Editing a nanobody against a thioredoxin-like protein

The target is a thioredoxin-like fold domain-containing protein from the Parcubacteria group.

Target sequence: MAVVLQEISVPGCVDCARFKKLWVEKLSKEFSDAQFEEISAIEPEGQELVARHGIMASPGIVINGELFSVGPVNEKALREKLKRSSNNE

Starting nanobody, numbered sequentially along the chain: QVQLVESGGGSVQPGESLRLSCQASGRIFRYATMAWYRQAPGKQRELVARINAGGDTTYGDSAWGRFTISRDNTRNTVYLQMTSLNVEDTAVYYCNGRLGFFNAPDFSLEYWGRGTQVTVSS

All structures and outcomes here are computed rather than measured, so real binding may differ.

Round 1. How does the binder fare with R27Y/G100M/A104S/L109V? In CDR1, R27 forms a backbone hydrogen bond with target A51 and rests on target R52 and H53. In CDR3, G100 and A104 graze the target, while L109 contacts target A41, Q47 and V50. Result: The set is predicted to be very harmful, leaving no reliable pose, and the starting design remains the incumbent. Shortening L109 or stiffening the loop at G100 could contribute, but neither is isolated.

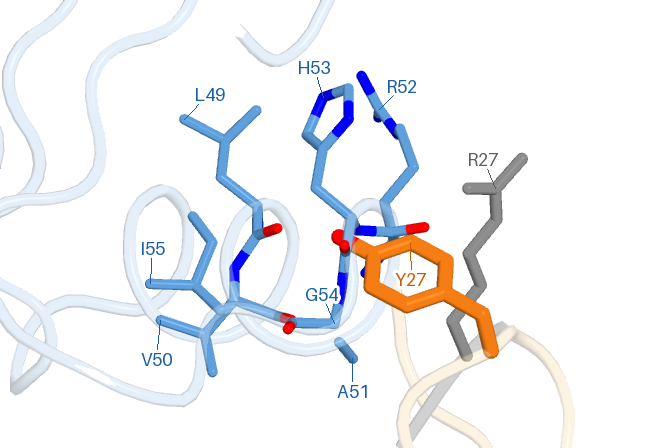
R27Y laid onto the earlier pose near target A51, R52 and H53, with the old side chain gray, the new one orange and target residues blue. Each close-up shows one of several predicted models, with close polar atoms joined by dashes; the text follows the consensus of the predictions, so the two can differ.

Round 2. What follows from F101I/L109F in CDR3? Binder F101 sits in a hydrophobic patch of target V10, V50, I55, M56 and A57, and binder L109 also reaches target V50. Result: The pair is computed to be strongly unfavorable, with no convincing complex. Isoleucine may underfill the patch, while phenylalanine may crowd the leucine's site.

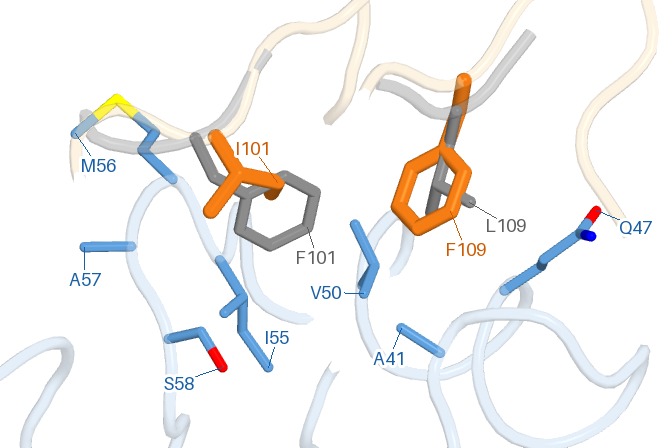
F101I/L109F beside target Q47, V50, I55 and M56.

Round 3. What does F101D/A104M do? It puts a charge where binder F101 meets the hydrophobic patch and lengthens binder A104, which brushes target V10 and S58. Result: The change is predicted to be very harmful, and the binder's placement becomes uncertain. Burying a carboxylate among nonpolar groups is a likely cost, though methionine's share is unknown.

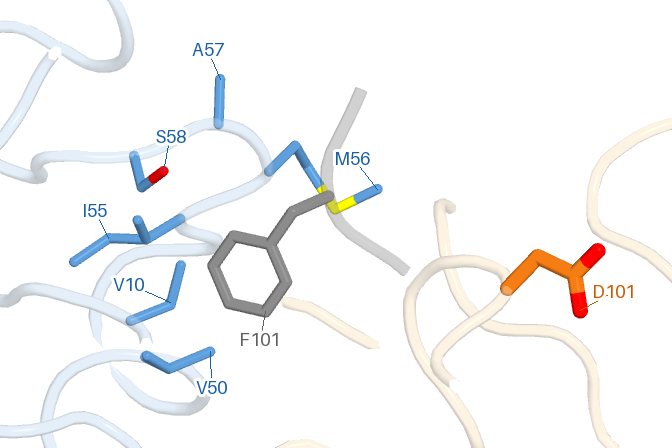
F101D laid onto the earlier pose among target V10, V50, I55 and M56.

Round 4. How does F107I/L109Y compare with the incumbent? In CDR3, F107 covers target V10, P11, A41 and I42, and L109 lies against target A41, Q47 and V50. Result: It is computed to be highly unfavorable and yields no dependable pose. A ring at binder position 109 apparently cannot replace the one removed at 107, and may itself fit poorly.

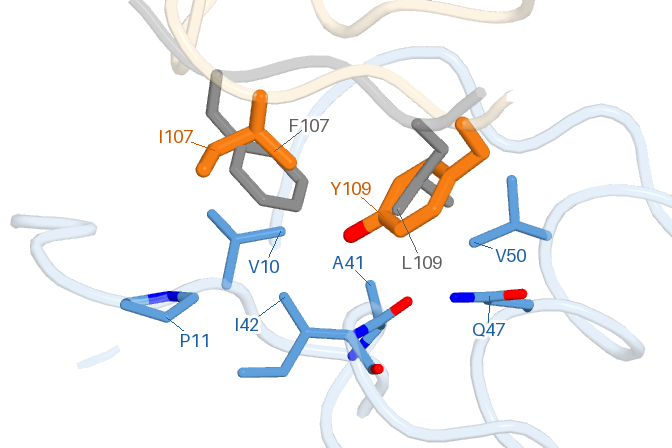
F107I/L109Y near target V10, P11, I42 and Q47.

Round 5. What is the effect of E110D/Y111W at the end of CDR3? Binder E110 has no lasting target contact, and binder Y111 hydrogen-bonds to the backbone of target Q47. Result: The pair is predicted to be helpful, and this variant becomes the incumbent. Binder D110 still makes no steady contact, while W111 loses the hydrogen bond and only skims target Q47. The contacts do not explain the gain.

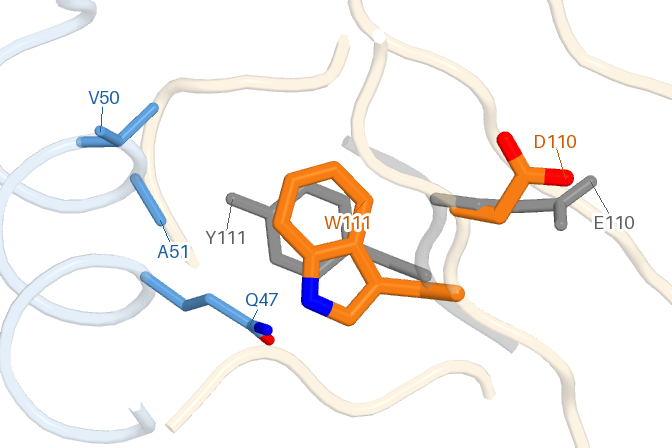
E110D/Y111W with target Q47, V50 and A51.

Round 6. What happens with Y31I/L99I/F101I/F102L? Binder Y31 in CDR1 and F102 in CDR3 lean on target M56, with which F102 also shares a backbone hydrogen bond. Binder L99 grazes target V50 and I55, and binder F101 fills the hydrophobic patch. Result: No trustworthy pose remains, and the set is computed to be strongly unfavorable. Stripping aromatic rings from around target M56 probably removes too much packing surface.

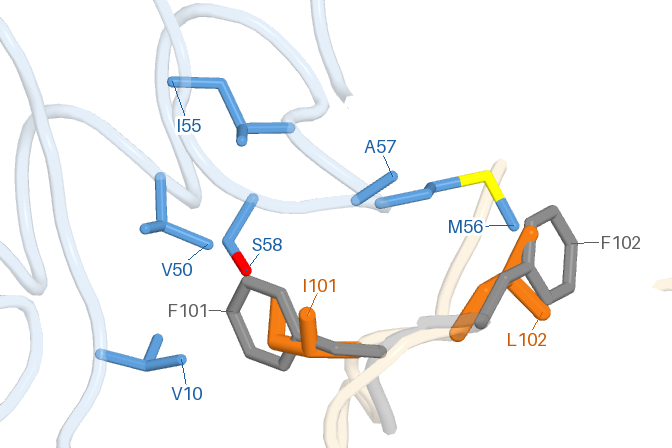
F101I/F102L beside target I55, M56 and A57.

Round 7. How does the binder respond to I28V/F101I? Both edits shrink a side chain: I28 in CDR1 touches target A51, and F101 in CDR3 occupies the hydrophobic patch. Result: The pair is predicted to be very harmful, with no settled pose. Binder F101I recurs from rounds 2 and 6, suggesting that a branched aliphatic group is a poor substitute for the flat ring.

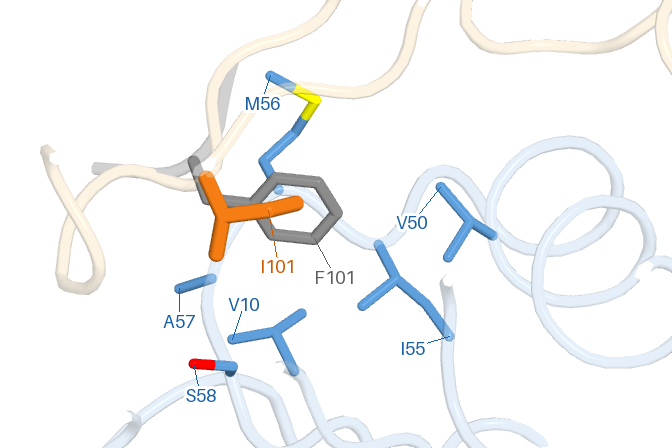
F101I among target V10, V50, I55 and M56.

Round 8. What comes of I28V/Y31I/A104V/W111Y? Binder I28 and Y31 contact target A51 and M56 respectively, while binder A104 and W111 just reach target V10 and Q47. Result: Computed to be favorable, this variant becomes the incumbent. Binder V28 meets target A51 and G54, binder I31 stays on target M56, and binder V104 nestles against target V10 and C13. The restored Y111 regains its bond to the target Q47 backbone and lies on target Q47 and A51. The added packing may outweigh the hydrogen bonds lost between binder R27 and target A51, and between binder N103 and the target S58 side chain, though no single edit can be credited.

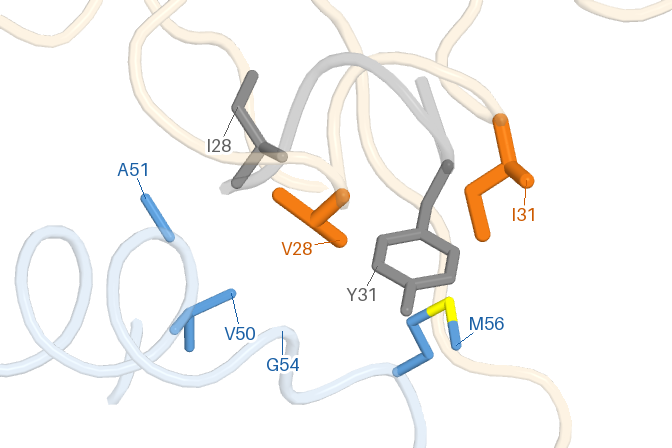
I28V/Y31I near target A51, G54 and M56.

Round 9. What does G26L/F107Y bring? Binder G26 in CDR1 lightly touches target A51, and binder F107 covers target V10, P11 and I42. Result: The edits are predicted to be very harmful, and no credible complex emerges. The added hydroxyl may lack a partner on that nonpolar surface, although replacing glycine could also strain CDR1.

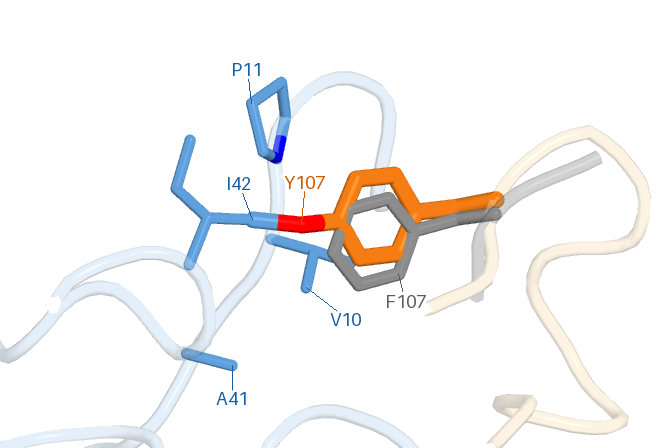
F107Y beside target V10, P11, A41 and I42.

Round 10. How does F101W/V104M/L109W/Y111V fare? Binder F101 fills the hydrophobic patch, and binder V104 meets target V10 and C13. Binder L109 and Y111 line the target helix carrying Q47, V50 and A51. Result: The set is computed to be unfavorable, and the pose shifts. Binder W101 adds a hydrogen bond to target S58 and binder M104 reaches target G12, but binder W109 and V111 disengage, and V28 and I31 lose their packing. New salt bridges from binder R27 and R30 to target E43 and E48 seem insufficient compensation.

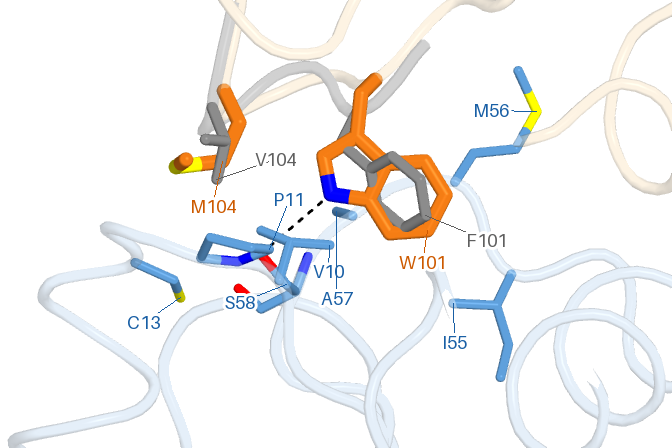
F101W/V104M with target V10, C13, M56 and S58.

Round 11. What is expected of L99F/F101V/N103S/F107V? Binder L99 grazes target V50, while binder F101 and F107 cover nonpolar surface around target V10. Binder N103, also in CDR3, rests on target A57 and hydrogen-bonds to target D15 and the S58 backbone. Result: This combination is predicted to be severely harmful and gives no reliable placement. Valines probably leave gaps where the rings sit, and serine may be too short for asparagine's bonds.

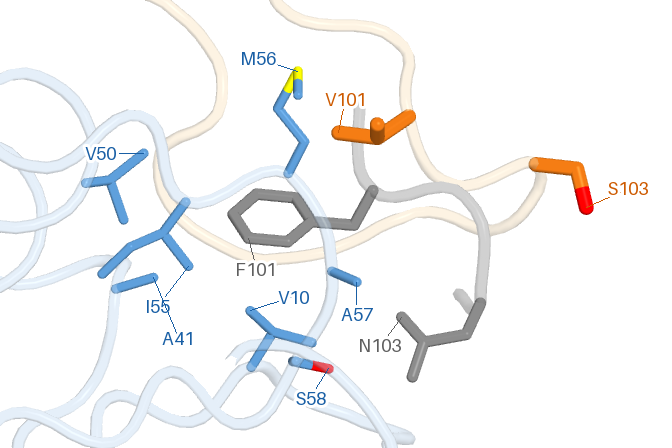
F101V/N103S laid onto the earlier pose near target V10, M56, A57 and S58.

Round 12. What happens with F29Y/L109R? Binder F29 in CDR1 contacts target A51, and binder L109 sits against target A41, Q47 and V50. Result: The pair is computed to be strongly unfavorable, leaving the pose unresolved. A long, charged arginine plausibly suits the compact, largely nonpolar site poorly, but the tyrosine's effect cannot be separated out.

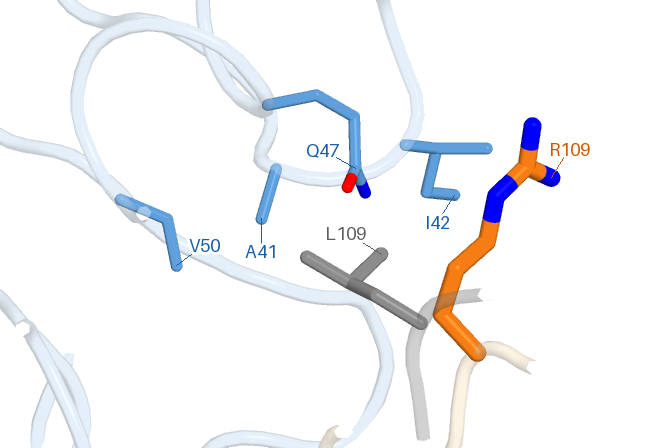
L109R near target A41, I42, Q47 and V50.

Round 13. How does G26F/F102I/N103D/Y111F compare? Binder G26 brushes target A51, and binder F102 lies on target M56. Binder N103 hydrogen-bonds to target D15 and the S58 backbone, and binder Y111 to the target Q47 backbone. Result: The set is predicted to be harmful. Binder F26 still makes only glancing contact, I102 keeps its backbone bond but loses side-chain packing, and F111 has no hydroxyl to donate. Binder D103 gains a bond to the target S58 side chain but loses target D15, whose like charge may repel it. These losses probably act together.

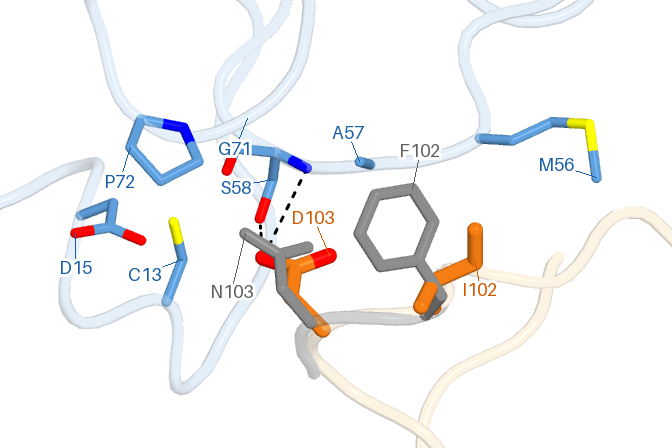
F102I/N103D with target D15, M56, A57 and S58.

Round 14. What do larger rings do in F101W/F107W? Binder F101 occupies the hydrophobic patch, and binder F107 covers neighboring target V10, P11 and I42. Result: They are computed to be highly unfavorable, with no well-defined complex. Since binder W101 allows a shifted pose in round 10, the greater damage here may come from W107 or from crowding between the tryptophans.

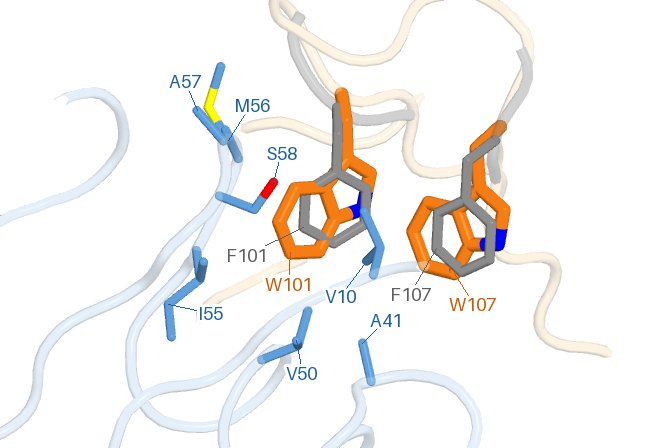
F101W/F107W among target V10, A41, V50 and M56.

Round 15. What is the effect of V28I/L109I? Binder V28 touches target A51 and G54, and binder L109 touches target A41, Q47 and V50. Result: Even these conservative edits are predicted to be harmful. Binder I28 only grazes target A51, and binder I109 no longer reaches target A41. Binder R27 picks up contacts with target R52 and H53, but the fit of the aliphatic side chains appears to matter more.

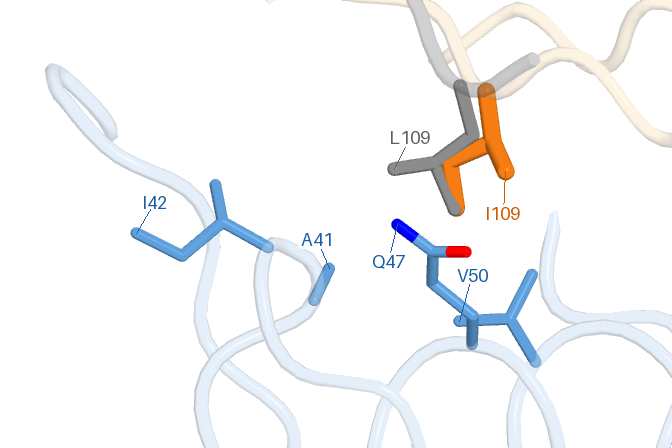
L109I beside target A41, I42, Q47 and V50.

Round 16. What if the same positions take tyrosine, as V28Y/L109Y? Rings replace the binder valine on target A51 and G54 and the binder leucine on target A41, Q47 and V50. Result: The change is computed to be strongly unfavorable, and the binder moves. Its Y28 skims target A51, its Y109 contacts target I42 instead, and its Y111 loses the bond to target Q47. The rings are probably too bulky for the incumbent's arrangement.

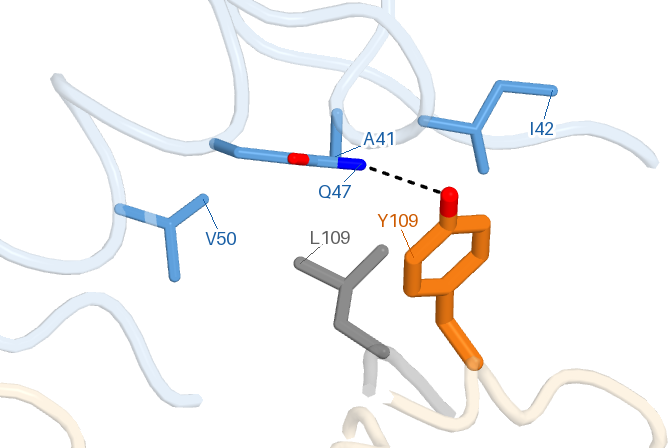
L109Y with target A41, I42, Q47 and V50.

Round 17. What follows from V28I/R98E/V104F/F107I? Binder V28 meets target A51 and G54, while R98 in CDR3 has no persistent contact. Binder V104 touches target V10 and C13, and binder F107 covers target V10, P11 and I42. Result: Together the edits are predicted to be harmful. Binder F104 adds target G12, but binder I28, I107 and L109 lose target G54, I42 and A41 respectively. Thinner packing is a plausible cause, and the charge reversal could act indirectly.

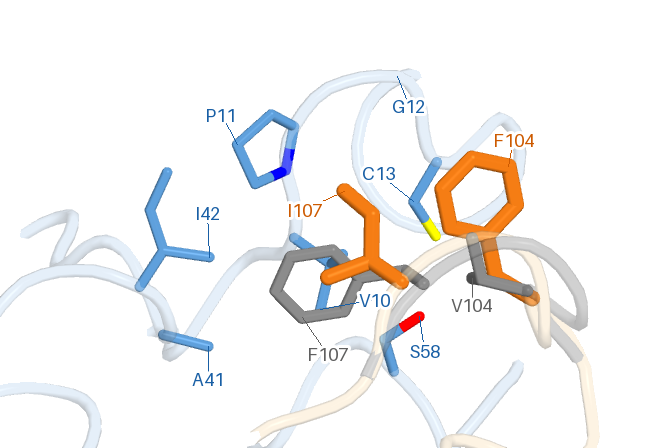
V104F/F107I near target V10, P11, G12, C13 and I42.

Round 18. How does the binder take F102L/N103V? Its F102 holds target M56 through both backbone and side chain, and its N103 hydrogen-bonds to target D15 and the S58 backbone. Result: No dependable pose survives, and the pair is computed to be highly unfavorable. Valine cannot make side-chain hydrogen bonds, and leucine may cover the methionine less well than a ring does.

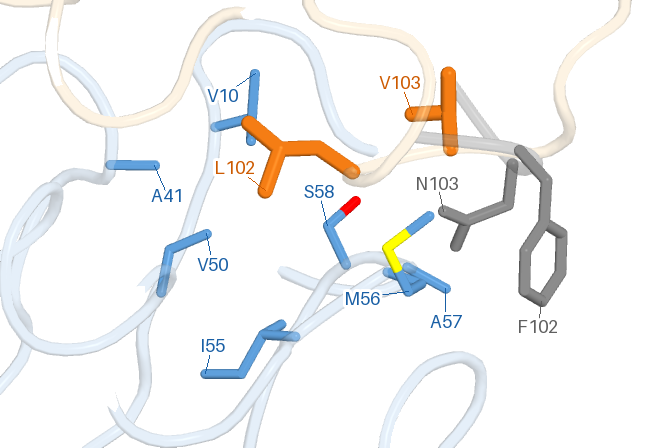
F102L/N103V beside target M56, A57 and S58.

Round 19. What does R30I/I31Y do in CDR1? Binder R30 makes no lasting target contact, and binder I31 rests on target M56. Result: The pair is predicted to be helpful, giving a new incumbent. Binder I30 has no steady contact either, and the restored Y31 lies on target M56. Aromatic rings often pair well with methionine sulfur, but the similar contacts do not reveal which edit matters.

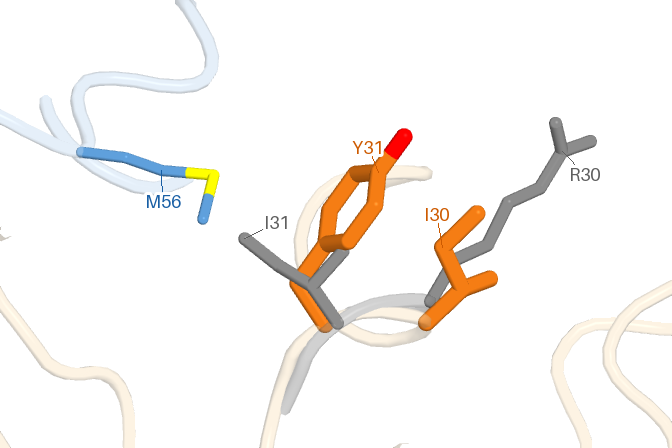
R30I/I31Y with target M56.

The best design overall comes from round 19 and is computed to be far more favorable than the start, with a confidently predicted interface. It carries I28V/R30I/A104V/E110D, with binder Y31 and Y111 both back as they began.

Final sequence: QVQLVESGGGSVQPGESLRLSCQASGRVFIYATMAWYRQAPGKQRELVARINAGGDTTYGDSAWGRFTISRDNTRNTVYLQMTSLNVEDTAVYYCNGRLGFFNVPDFSLDYWGRGTQVTVSS

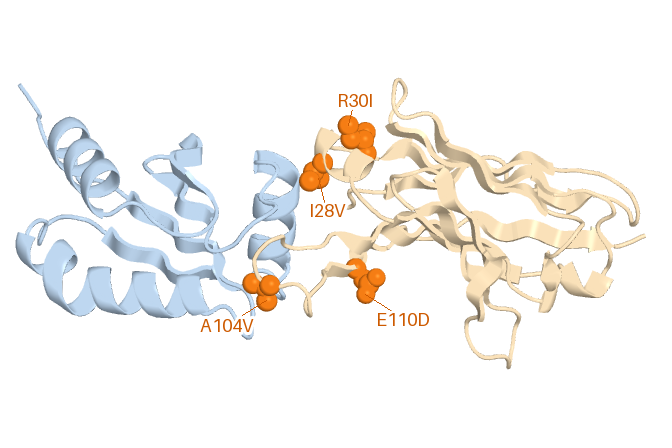
The whole final complex, with the target pale blue, the binder pale orange and side chains that differ from the start as orange spheres.

The predictions favor a binder whose CDR3 carries most of the interface. They favor phenylalanine at 101 for the patch of target V10, V50, I55, M56 and A57, phenylalanine at 107 over target V10, P11 and I42, and leucine at 109 against target A41, I42, Q47 and V50. Every variant altering one of these fares worse, though always alongside other edits.

Around that core, the favored binder surrounds target M56 with its aromatic Y31 and F102, the latter also pairing backbones with it. It offers hydrogen-bond donors at N103, for target D15 and the S58 backbone, and at Y111, for the target Q47 backbone. Compact valines suit binder position 28, beside target A51 and G54, and position 104, beside target V10 and C13. The predictions argue against shrinking or enlarging the core rings, placing charge at binder 101 or 109, adding bulk at 28 or 109, and giving up the donors at 103 and 111.